Interviewer: The site on this target, a bacterial dodecin domain-containing protein, mixes greasy side chains with charged ones across several strands and a helix. How does a nanobody cover the first kind while accommodating the second? Here are the two chains, each numbered sequentially, with no antibody numbering scheme.

Target: MTLLKSIEVVAESDQSWEDAARRGIRIASQTIRNIRSMSVTDFEAVVDGDEIRLFRVHAKIAFAREPMDDGVAR

Starting nanobody: QVQLVETGGGLVQAGGSLRLSCAASGRGAGTYTIAWFRQAPGTEREFVALIRYDGSTTYADSVKGRFVISRDNDKNMAYLQMNSLKSEDTAIYYCGAGWVIIRYGGGIDDGGFYWGQGTQVTVSS

The predicted pose of the binder on its target:
């Protein structure tokens, strides 16, 4: 049986919300194995001088961990 | 590409105050989140406070009400005003900058920040 865990990420980009999400995944993957999905919960834009300066996503990243027979998840 | 320089550390008596400064420079530095982490000998690096480009802030529970983070976007500077200092606050304080923050069970970790070299804060009783 596969256990799914999640972490929260706030990721920003000066290019787009898509790029912000991709950065979030790339960074999380440096320490988290078996990433399965990302659920974006909010899109925000930081506006300065009538222009968007940053694209921000709030997201949950789901990843799989194997359960242990002694009840301790890894 | 991005360089961060901390200043303002030193020796201070318990109950006293210090103000740390973080100067960020380089391509893209103007819009990064700026954060302070600290590390005492024999411990892991610990989140202290962050401030985003739009001015929103997050603090560790251990410093809420005592520390204030601020930034000057025109100068690419961030400041940490540290009041009511305790011996537990003794550490090397690092400023970092980046666009990705990861939350683990209520804790905050960076997402591949650029880091400064650190400044020592020592609080004597």
């Amino acid at each position: 049986m596969t256990l799914l865990k999640s972490i929260e990420v706030v990721a920003e980009s000066d290019q787009s919300w898509e790029d912000a999400a991709r950065r979030g995944i790339r960074i999380a993957s440096q320490t988290i194995r078996n990433i399965r999905s990302m659920s974006v919960t909010d899109f925000e834009a930081v506006v300065d001088g009538d222009e968007i300066r940053l694209f921000r996503v709030h997201a949950k990243i789901a990843f799989a961990r194997e359960p242990m027979d002694d009840g301790v998840a890894r | 590409q991005v360089q961060l320089v901390e200043t303002g550390g030193g020796l201070v008596q318990a109950g006293g105050s210090l103000r740390l400064s973080c100067a960020a420079s380089g391509r893209g530095a103007g819009t990064y989140t700026i954060a302070w982490f600290r590390q005492a000998p024999g411990t892991e690096r610990e989140f202290v406070a962050l401030i985003r480009y739009d001015g929103s802030t997050t603090y560790a529970d251990s410093v809420k009400g005592r520390f204030v983070i601020s930034r000057d976007n025109d100068k690419n500077m961030a400041y940490l005003q540290m009041n009511s200092l305790k011996s537990e606050d003794t550490a090397i304080y690092y400023c970092g900058a980046g666009w990705v923050i990861i939350r683990y069970g209520g804790g905050i970790d960076d997402g591949g920040f650029y880091w400064g070299q650190g400044t020592q804060v020592t609080v004597s009783s």

Designer: Every structure and every effect on binding here comes from computer prediction, with nothing measured. At the start, the binder's CDR3 loop pairs with a target strand, making backbone hydrogen bonds from Trp99, Ile101 and Arg103 to the target's Glu12, Val10 and Glu8. Between those, binder Val100 and Ile102 reach the helix, while CDR2 meets the neighbouring strands. This design is our first reference, the best so far against which a mutant is compared.

Interviewer: Is the D54T/I101L mutant a weaker or stronger partner?

Designer: Much weaker, the prediction says, with no reliable pose. Binder Asp54 normally touches target Val46 and forms a salt bridge with target Arg56, which threonine cannot do. Leucine keeps the backbone at 101 but is less inclined to form a strand than isoleucine. Either replacement could be responsible.

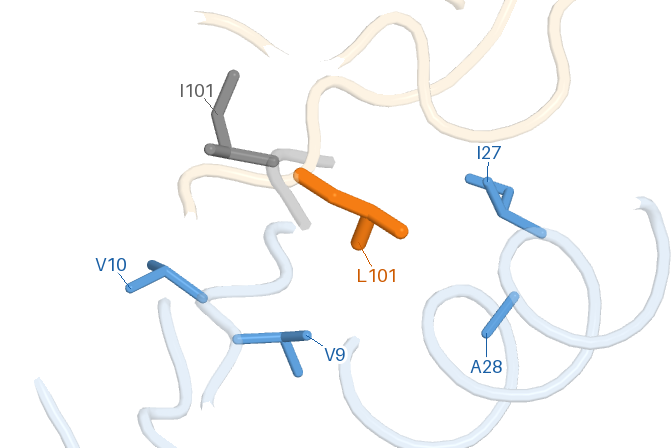
I101L near target Val9, Val10, Ile27 and Ala28, with the old side chain gray, the new one orange and target residues blue. In every panel, a dashed line is a polar contact in that particular model; a bond that most other predictions lack is treated as absent in the text.

Interviewer: Would Y53K/W99Y bind less well than the reference?

Designer: Yes, far less well by prediction, and its placement is uncertain. Binder Tyr53 lies against the target's Val46, Arg53 and Leu54 and hydrogen-bonds to its Asp48. Binder Trp99 spreads over target Glu12, Ser13, Asp14, Arg23 and Leu54. Losing one ring and shrinking the other plausibly sacrifices too much surface.

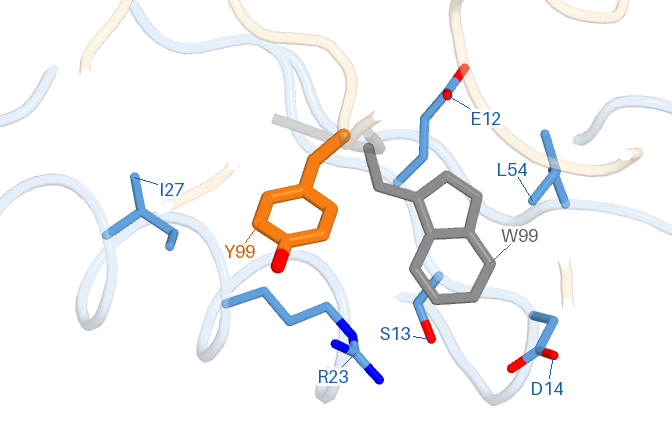
W99Y laid onto the earlier design's pose, near target Glu12, Arg23 and Leu54.

Interviewer: Would swapping in Y53I/D54G improve our hit?

Designer: No, it is a large predicted setback, without a dependable pose. Isoleucine offers neither tyrosine's flat face nor a hydroxyl for target Asp48, and glycine has nothing to offer target Arg56.

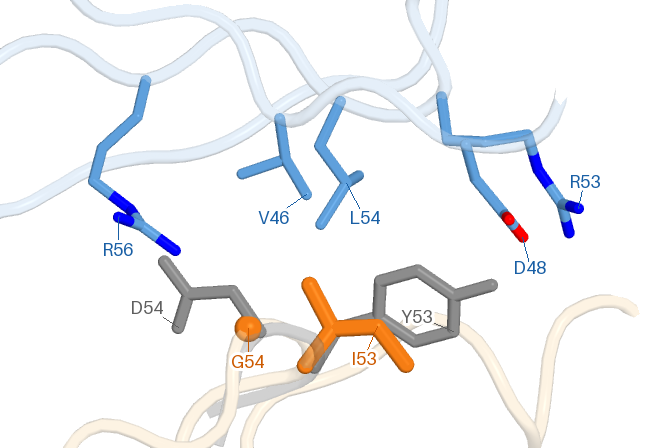
Y53I/D54G laid onto the earlier design's pose, near target Val46, Asp48 and Arg56.

Interviewer: Would you keep Y53H or drop it?

Designer: Drop it; computed binding suffers badly, and no convincing complex forms. This single replacement isolates binder Tyr53. Histidine is aromatic too, but smaller and more polar, so I infer that the patch around target Val46 and Leu54 needs more than just any ring.

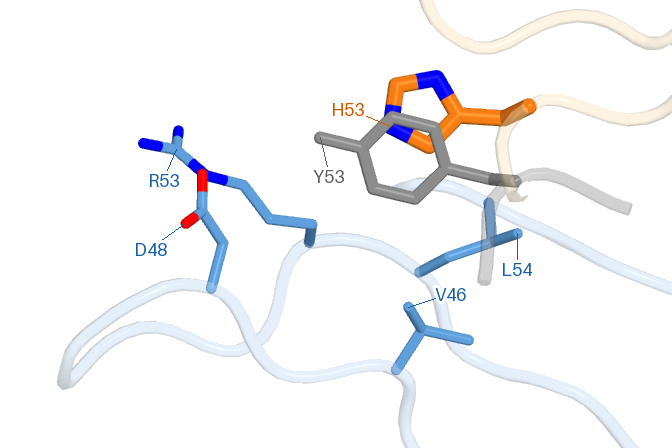
Y53H near target Val46, Asp48, Arg53 and Leu54.

Interviewer: Does V100F make a weaker or stronger partner?

Designer: Far weaker, it appears from the model, which cannot place it with confidence. Binder Val100 sits against target Ala11, Arg23 and Ile27, where strand meets helix. A phenyl ring is probably too bulky to fit there while the flanking backbone stays paired.

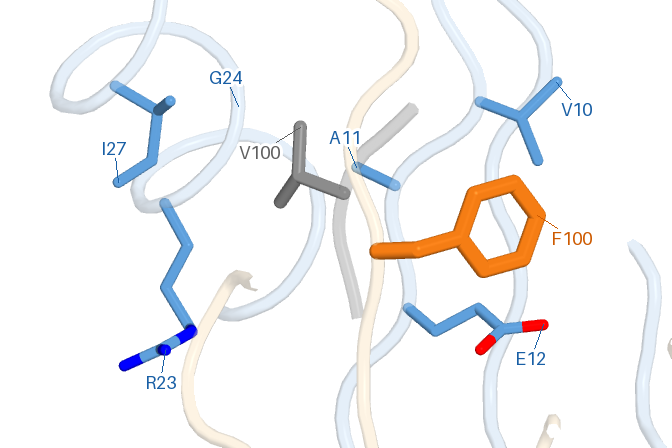
V100F near target Ala11, Arg23, Gly24 and Ile27.

Interviewer: Would G111A bind less well?

Designer: No, it is predicted to bind better, and becomes the reference. Gly111 in CDR3 only grazes target Ile27; alanine also brushes the target's Gln30 and Thr31. The methyl group may add a little packing or steady the loop, though such light contacts don't settle the reason.

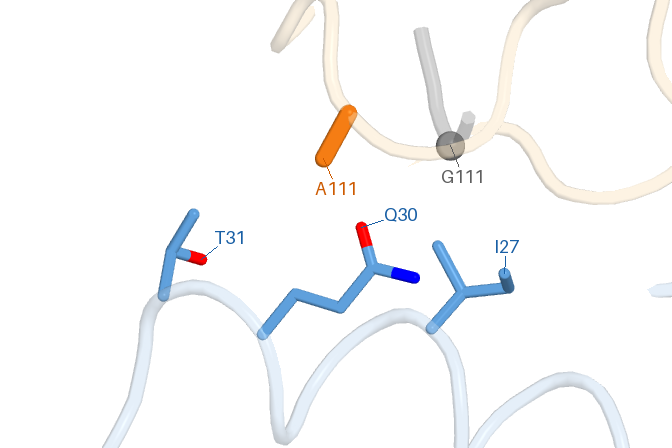
G111A near target Ile27, Gln30 and Thr31.

Interviewer: Would moving to W99R/G112T be an improvement?

Designer: No, the model shows a severe setback and no trustworthy pose. Arginine replaces the binder's broad indole with a positive charge near target Arg23. Binder Gly112 only skims target Ile27 and Gln30, but threonine could crowd the helix or restrict the loop. Their effects can't be separated.

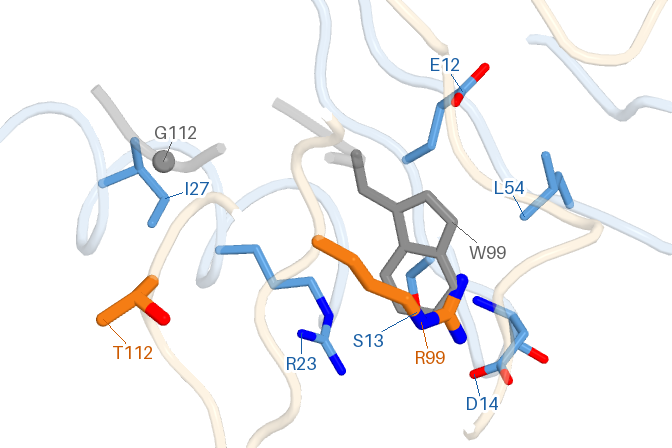
W99R/G112T laid onto the earlier design's pose, near target Glu12, Arg23 and Ile27.

Interviewer: Keep or drop T31D/G112F?

Designer: Drop it; predicted binding falls steeply, and the pose is unresolved. The binder's Thr31, in CDR1, rests on target Arg53 and Leu54. Aspartate might suit the arginine, but it brings a charge to the leucine, while phenylalanine demands room that glycine never needs.

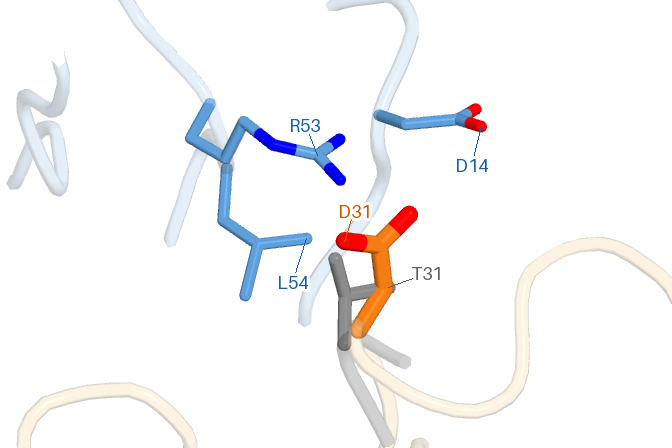
T31D laid onto the earlier design's pose, near target Asp14, Arg53 and Leu54.

Interviewer: Is T33I/R103Y weaker or stronger?

Designer: Stronger, by prediction, so both replacements carry forward. Binder Ile33 presses against target Glu12, which threonine hardly reaches. Tyr103 keeps the backbone bond to target Glu8 and adds packing there. Elsewhere, binder Ile101 gains contact with target Val10, and Tyr104 with target Thr31 and Ile32, while Trp99 leaves target Ser13 and Asp14. The pair seems to seat CDR3 more snugly along the strand.

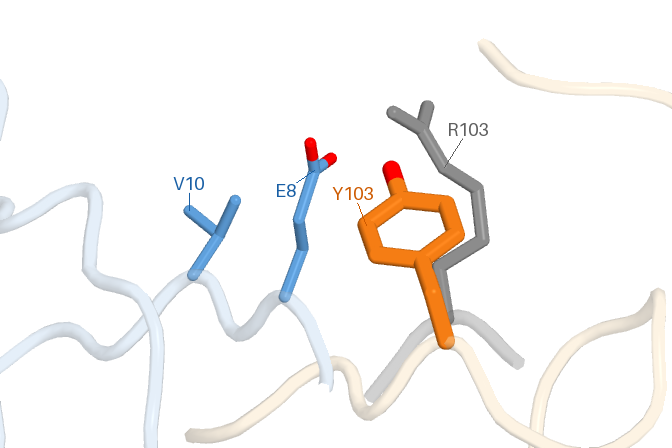
R103Y near target Glu8 and Val10.

Interviewer: Would S56K/I102V bind less well than that?

Designer: No, better in the model, and it is the new reference. Binder Ser56 has no steady contact, whereas lysine forms a salt bridge with target Glu44, despite the like charge of target Arg56 nearby. Val102 keeps isoleucine's contact with target Val9 but gives up target Ile27 and Ala28. The gain could reflect the charge pair, an easier fit against the helix, or both.

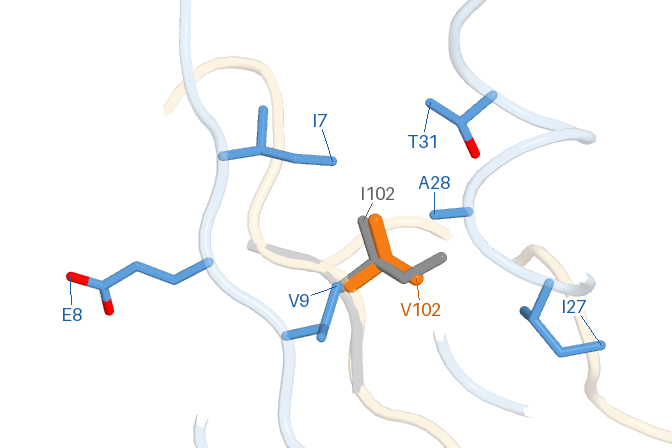
I102V near target Val9, Ile27 and Ala28.

Interviewer: Would swapping to K56I/Y104F improve the hit?

Designer: No, the predicted change is lateral, so the reference stays. Binder Ile56 loses the bridge to target Glu44 and just brushes target Arg56, without the repulsion. Phe104 holds target Thr31 and Ile32 but loses Ile7. Unless the effects cancel, neither that bridge nor the tyrosine hydroxyl is essential.

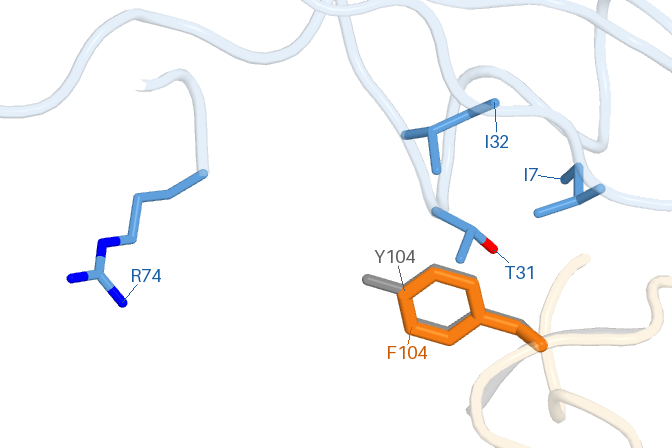
Y104F near target Ile7, Thr31 and Ile32.

Interviewer: Would you keep T31S/G112L?

Designer: Drop it; modelled binding is far poorer, with no credible pose. Serine removes a methyl from binder Thr31, which touches target Leu54, and leucine adds bulk near target Ile27 and Gln30. All three mutants that replace binder Gly112 fare this way, which casts suspicion on it, though each carries another replacement.

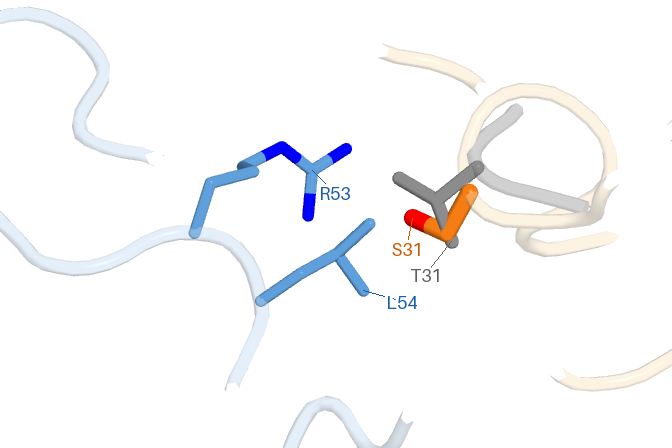
T31S laid onto the earlier design's pose, near target Arg53 and Leu54.

Interviewer: Is R52Y/V100H a weaker or stronger partner?

Designer: Weaker, the computation suggests. Binder Tyr52 trades a like-charge encounter with target Arg56 for packing on it and on target Val10, and Trp99 gains contacts too. But of the target's Ala11, Arg23, Gly24 and Ile27, all touched by Val100, His100 retains only Ile27. As with phenylalanine, a ring seems a poor fit there.

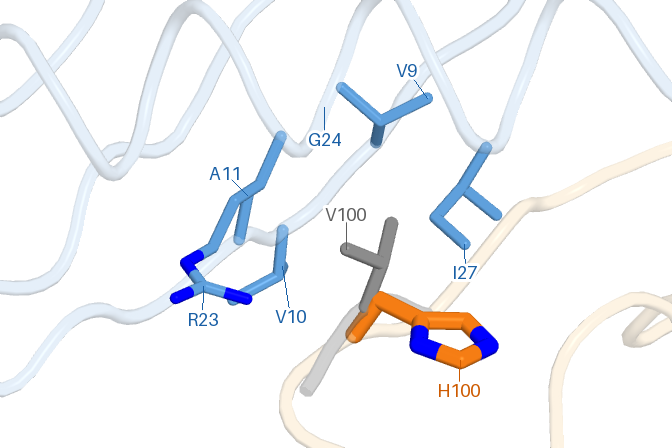
V100H near target Ala11, Arg23, Gly24 and Ile27.

Interviewer: Would Y53D/D54T bind less well?

Designer: Yes, much less well, as modelled. Binder Asp53 takes over the salt bridge to target Arg56, but approaches the negative target Glu12 and abandons tyrosine's packing on target Val46, Arg53 and Leu54. Thr54 makes no lasting contact, and binder Lys56 loses target Glu44. A relocated charge pair apparently cannot make up for all that.

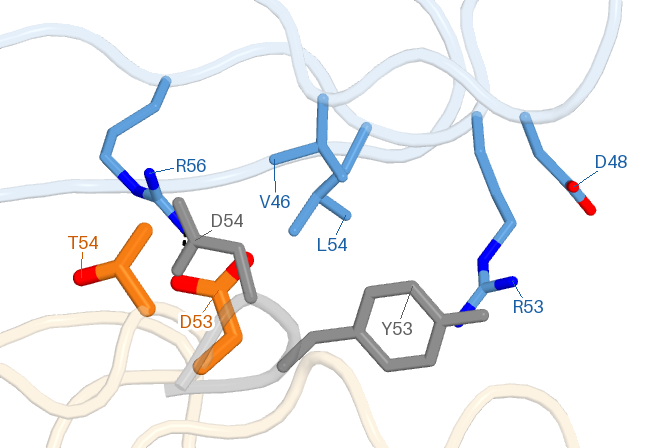
Y53D/D54T near target Val46, Arg53, Leu54 and Arg56.

Interviewer: Would adopting T31I/A111W improve things?

Designer: No, it is a major predicted setback. Binder Ile31 loses threonine's contact with target Leu54. Trp111 reaches target Ile7, Thr31 and Ile32, where alanine rests on Gln30, but the pose shifts: binder Tyr53 comes off target Val46 and Leu54, and Val102 off target Val9. The large ring may win its contacts by displacing the nanobody.

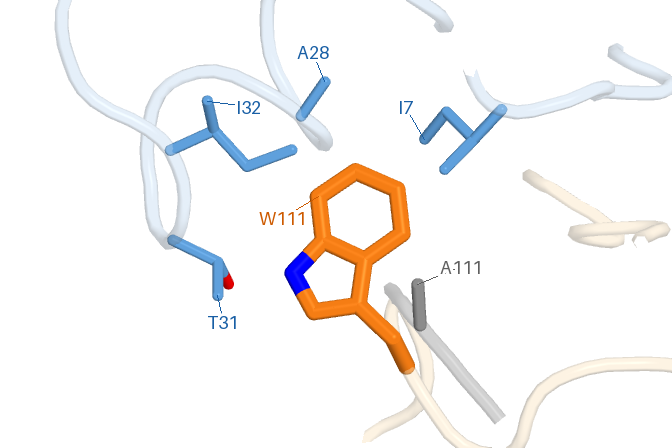
A111W near target Ile7, Thr31 and Ile32, with the old binder laid onto the new pose.

Interviewer: Keep or drop Y103V/Y104R?

Designer: Drop it; predicted binding suffers. Binder Val103 preserves both the backbone bond and the packing at target Glu8. Arg104 hydrogen-bonds to target Thr31 but gives up tyrosine's packing on that residue, Ile7 and Ile32. Binder Asp109 also loses its hold on target Thr31, and Tyr53 loses target Val46. I suspect polar bonds are a poor exchange for covering those isoleucines.

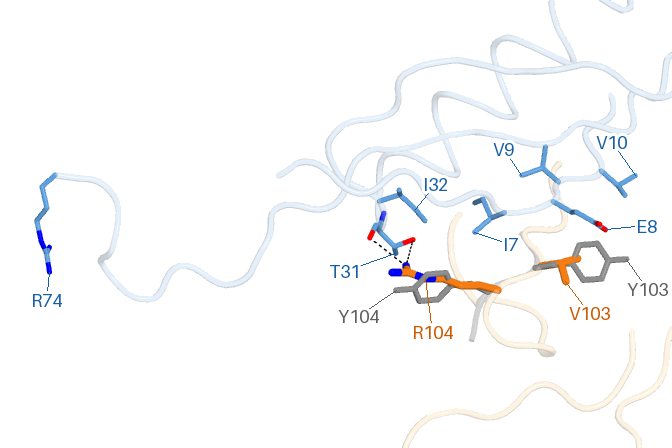
Y103V/Y104R near target Ile7, Glu8, Thr31 and Ile32.

Interviewer: Is D54Y/Y103S weaker or stronger?

Designer: Far weaker, according to the prediction. Binder Tyr54 still touches target Val46 but has no bridge to target Arg56. Ser103 keeps the backbone bond to target Glu8 without the packing. Binder Lys56 loses target Glu44, and Tyr104 loses target Thr31, so both loops seem to loosen.

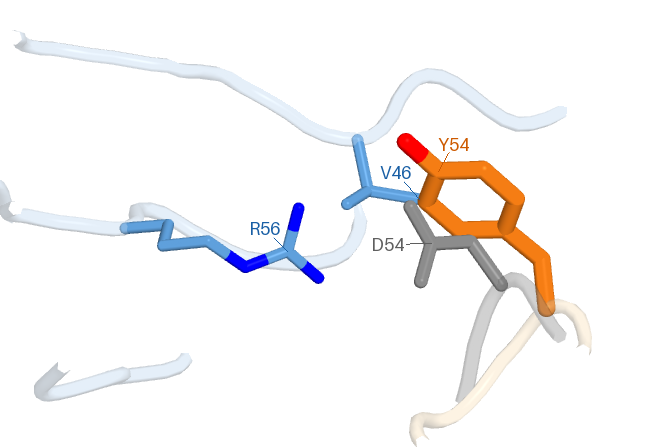
D54Y near target Val46 and Arg56.

Interviewer: Would Y103F bind less well?

Designer: No, it is expected to bind about as well, and the reference stands. Binder Phe103 makes the same backbone bond and packing with target Glu8, so the hydroxyl looks dispensable.

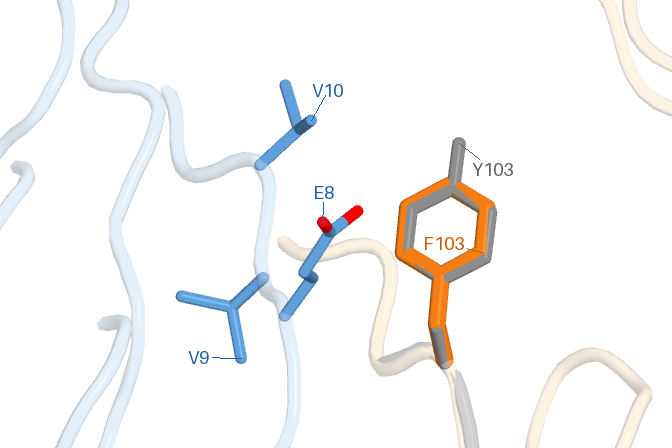
Y103F near target Glu8, Val9 and Val10.

Interviewer: Which design comes out best overall?

Designer: The one carrying T33I/S56K/I102V/R103Y/G111A. Its predicted binding is far better than the starting design's, and its interface is modelled with confidence.

Final nanobody: QVQLVETGGGLVQAGGSLRLSCAASGRGAGTYIIAWFRQAPGTEREFVALIRYDGKTTYADSVKGRFVISRDNDKNMAYLQMNSLKSEDTAIYYCGAGWVIVYYGGGIDDAGFYWGQGTQVTVSS

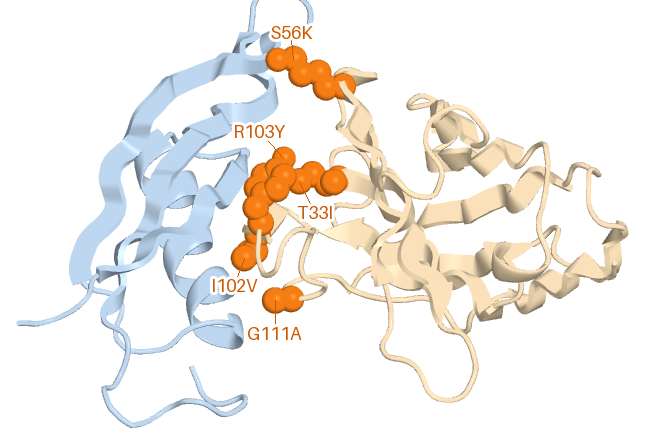
The whole final complex, with the target pale blue, the binder pale orange and side chains that differ from the start as orange spheres.

Interviewer: So what does this target want from a binder?

Designer: The predictions favor a CDR3 strand whose backbone pairs with target Glu8, Val10 and Glu12. Along it, they favor tryptophan at binder position 99, compact branched side chains at 100 to 102, and aromatic rings at 103 and 104, the latter covering target Thr31 and Ile32. In CDR2 they favor Tyr53 over target Val46 and Leu54, with Asp54 facing target Arg56. At the margins, Ala111 helps and Ile33 is part of a favorable pair, while Lys56 seems negotiable.

They argue against a ring at binder position 100 and against replacing Tyr53, both shown by single replacements. With less certainty, since the evidence comes from pairs, they disfavor losing Trp99 or the charge of Asp54, changing the binder's Thr31, and adding bulk at 112 or a large ring at 111. The favored design adds close packing while leaving the strand pairing and the CDR2 patch in place.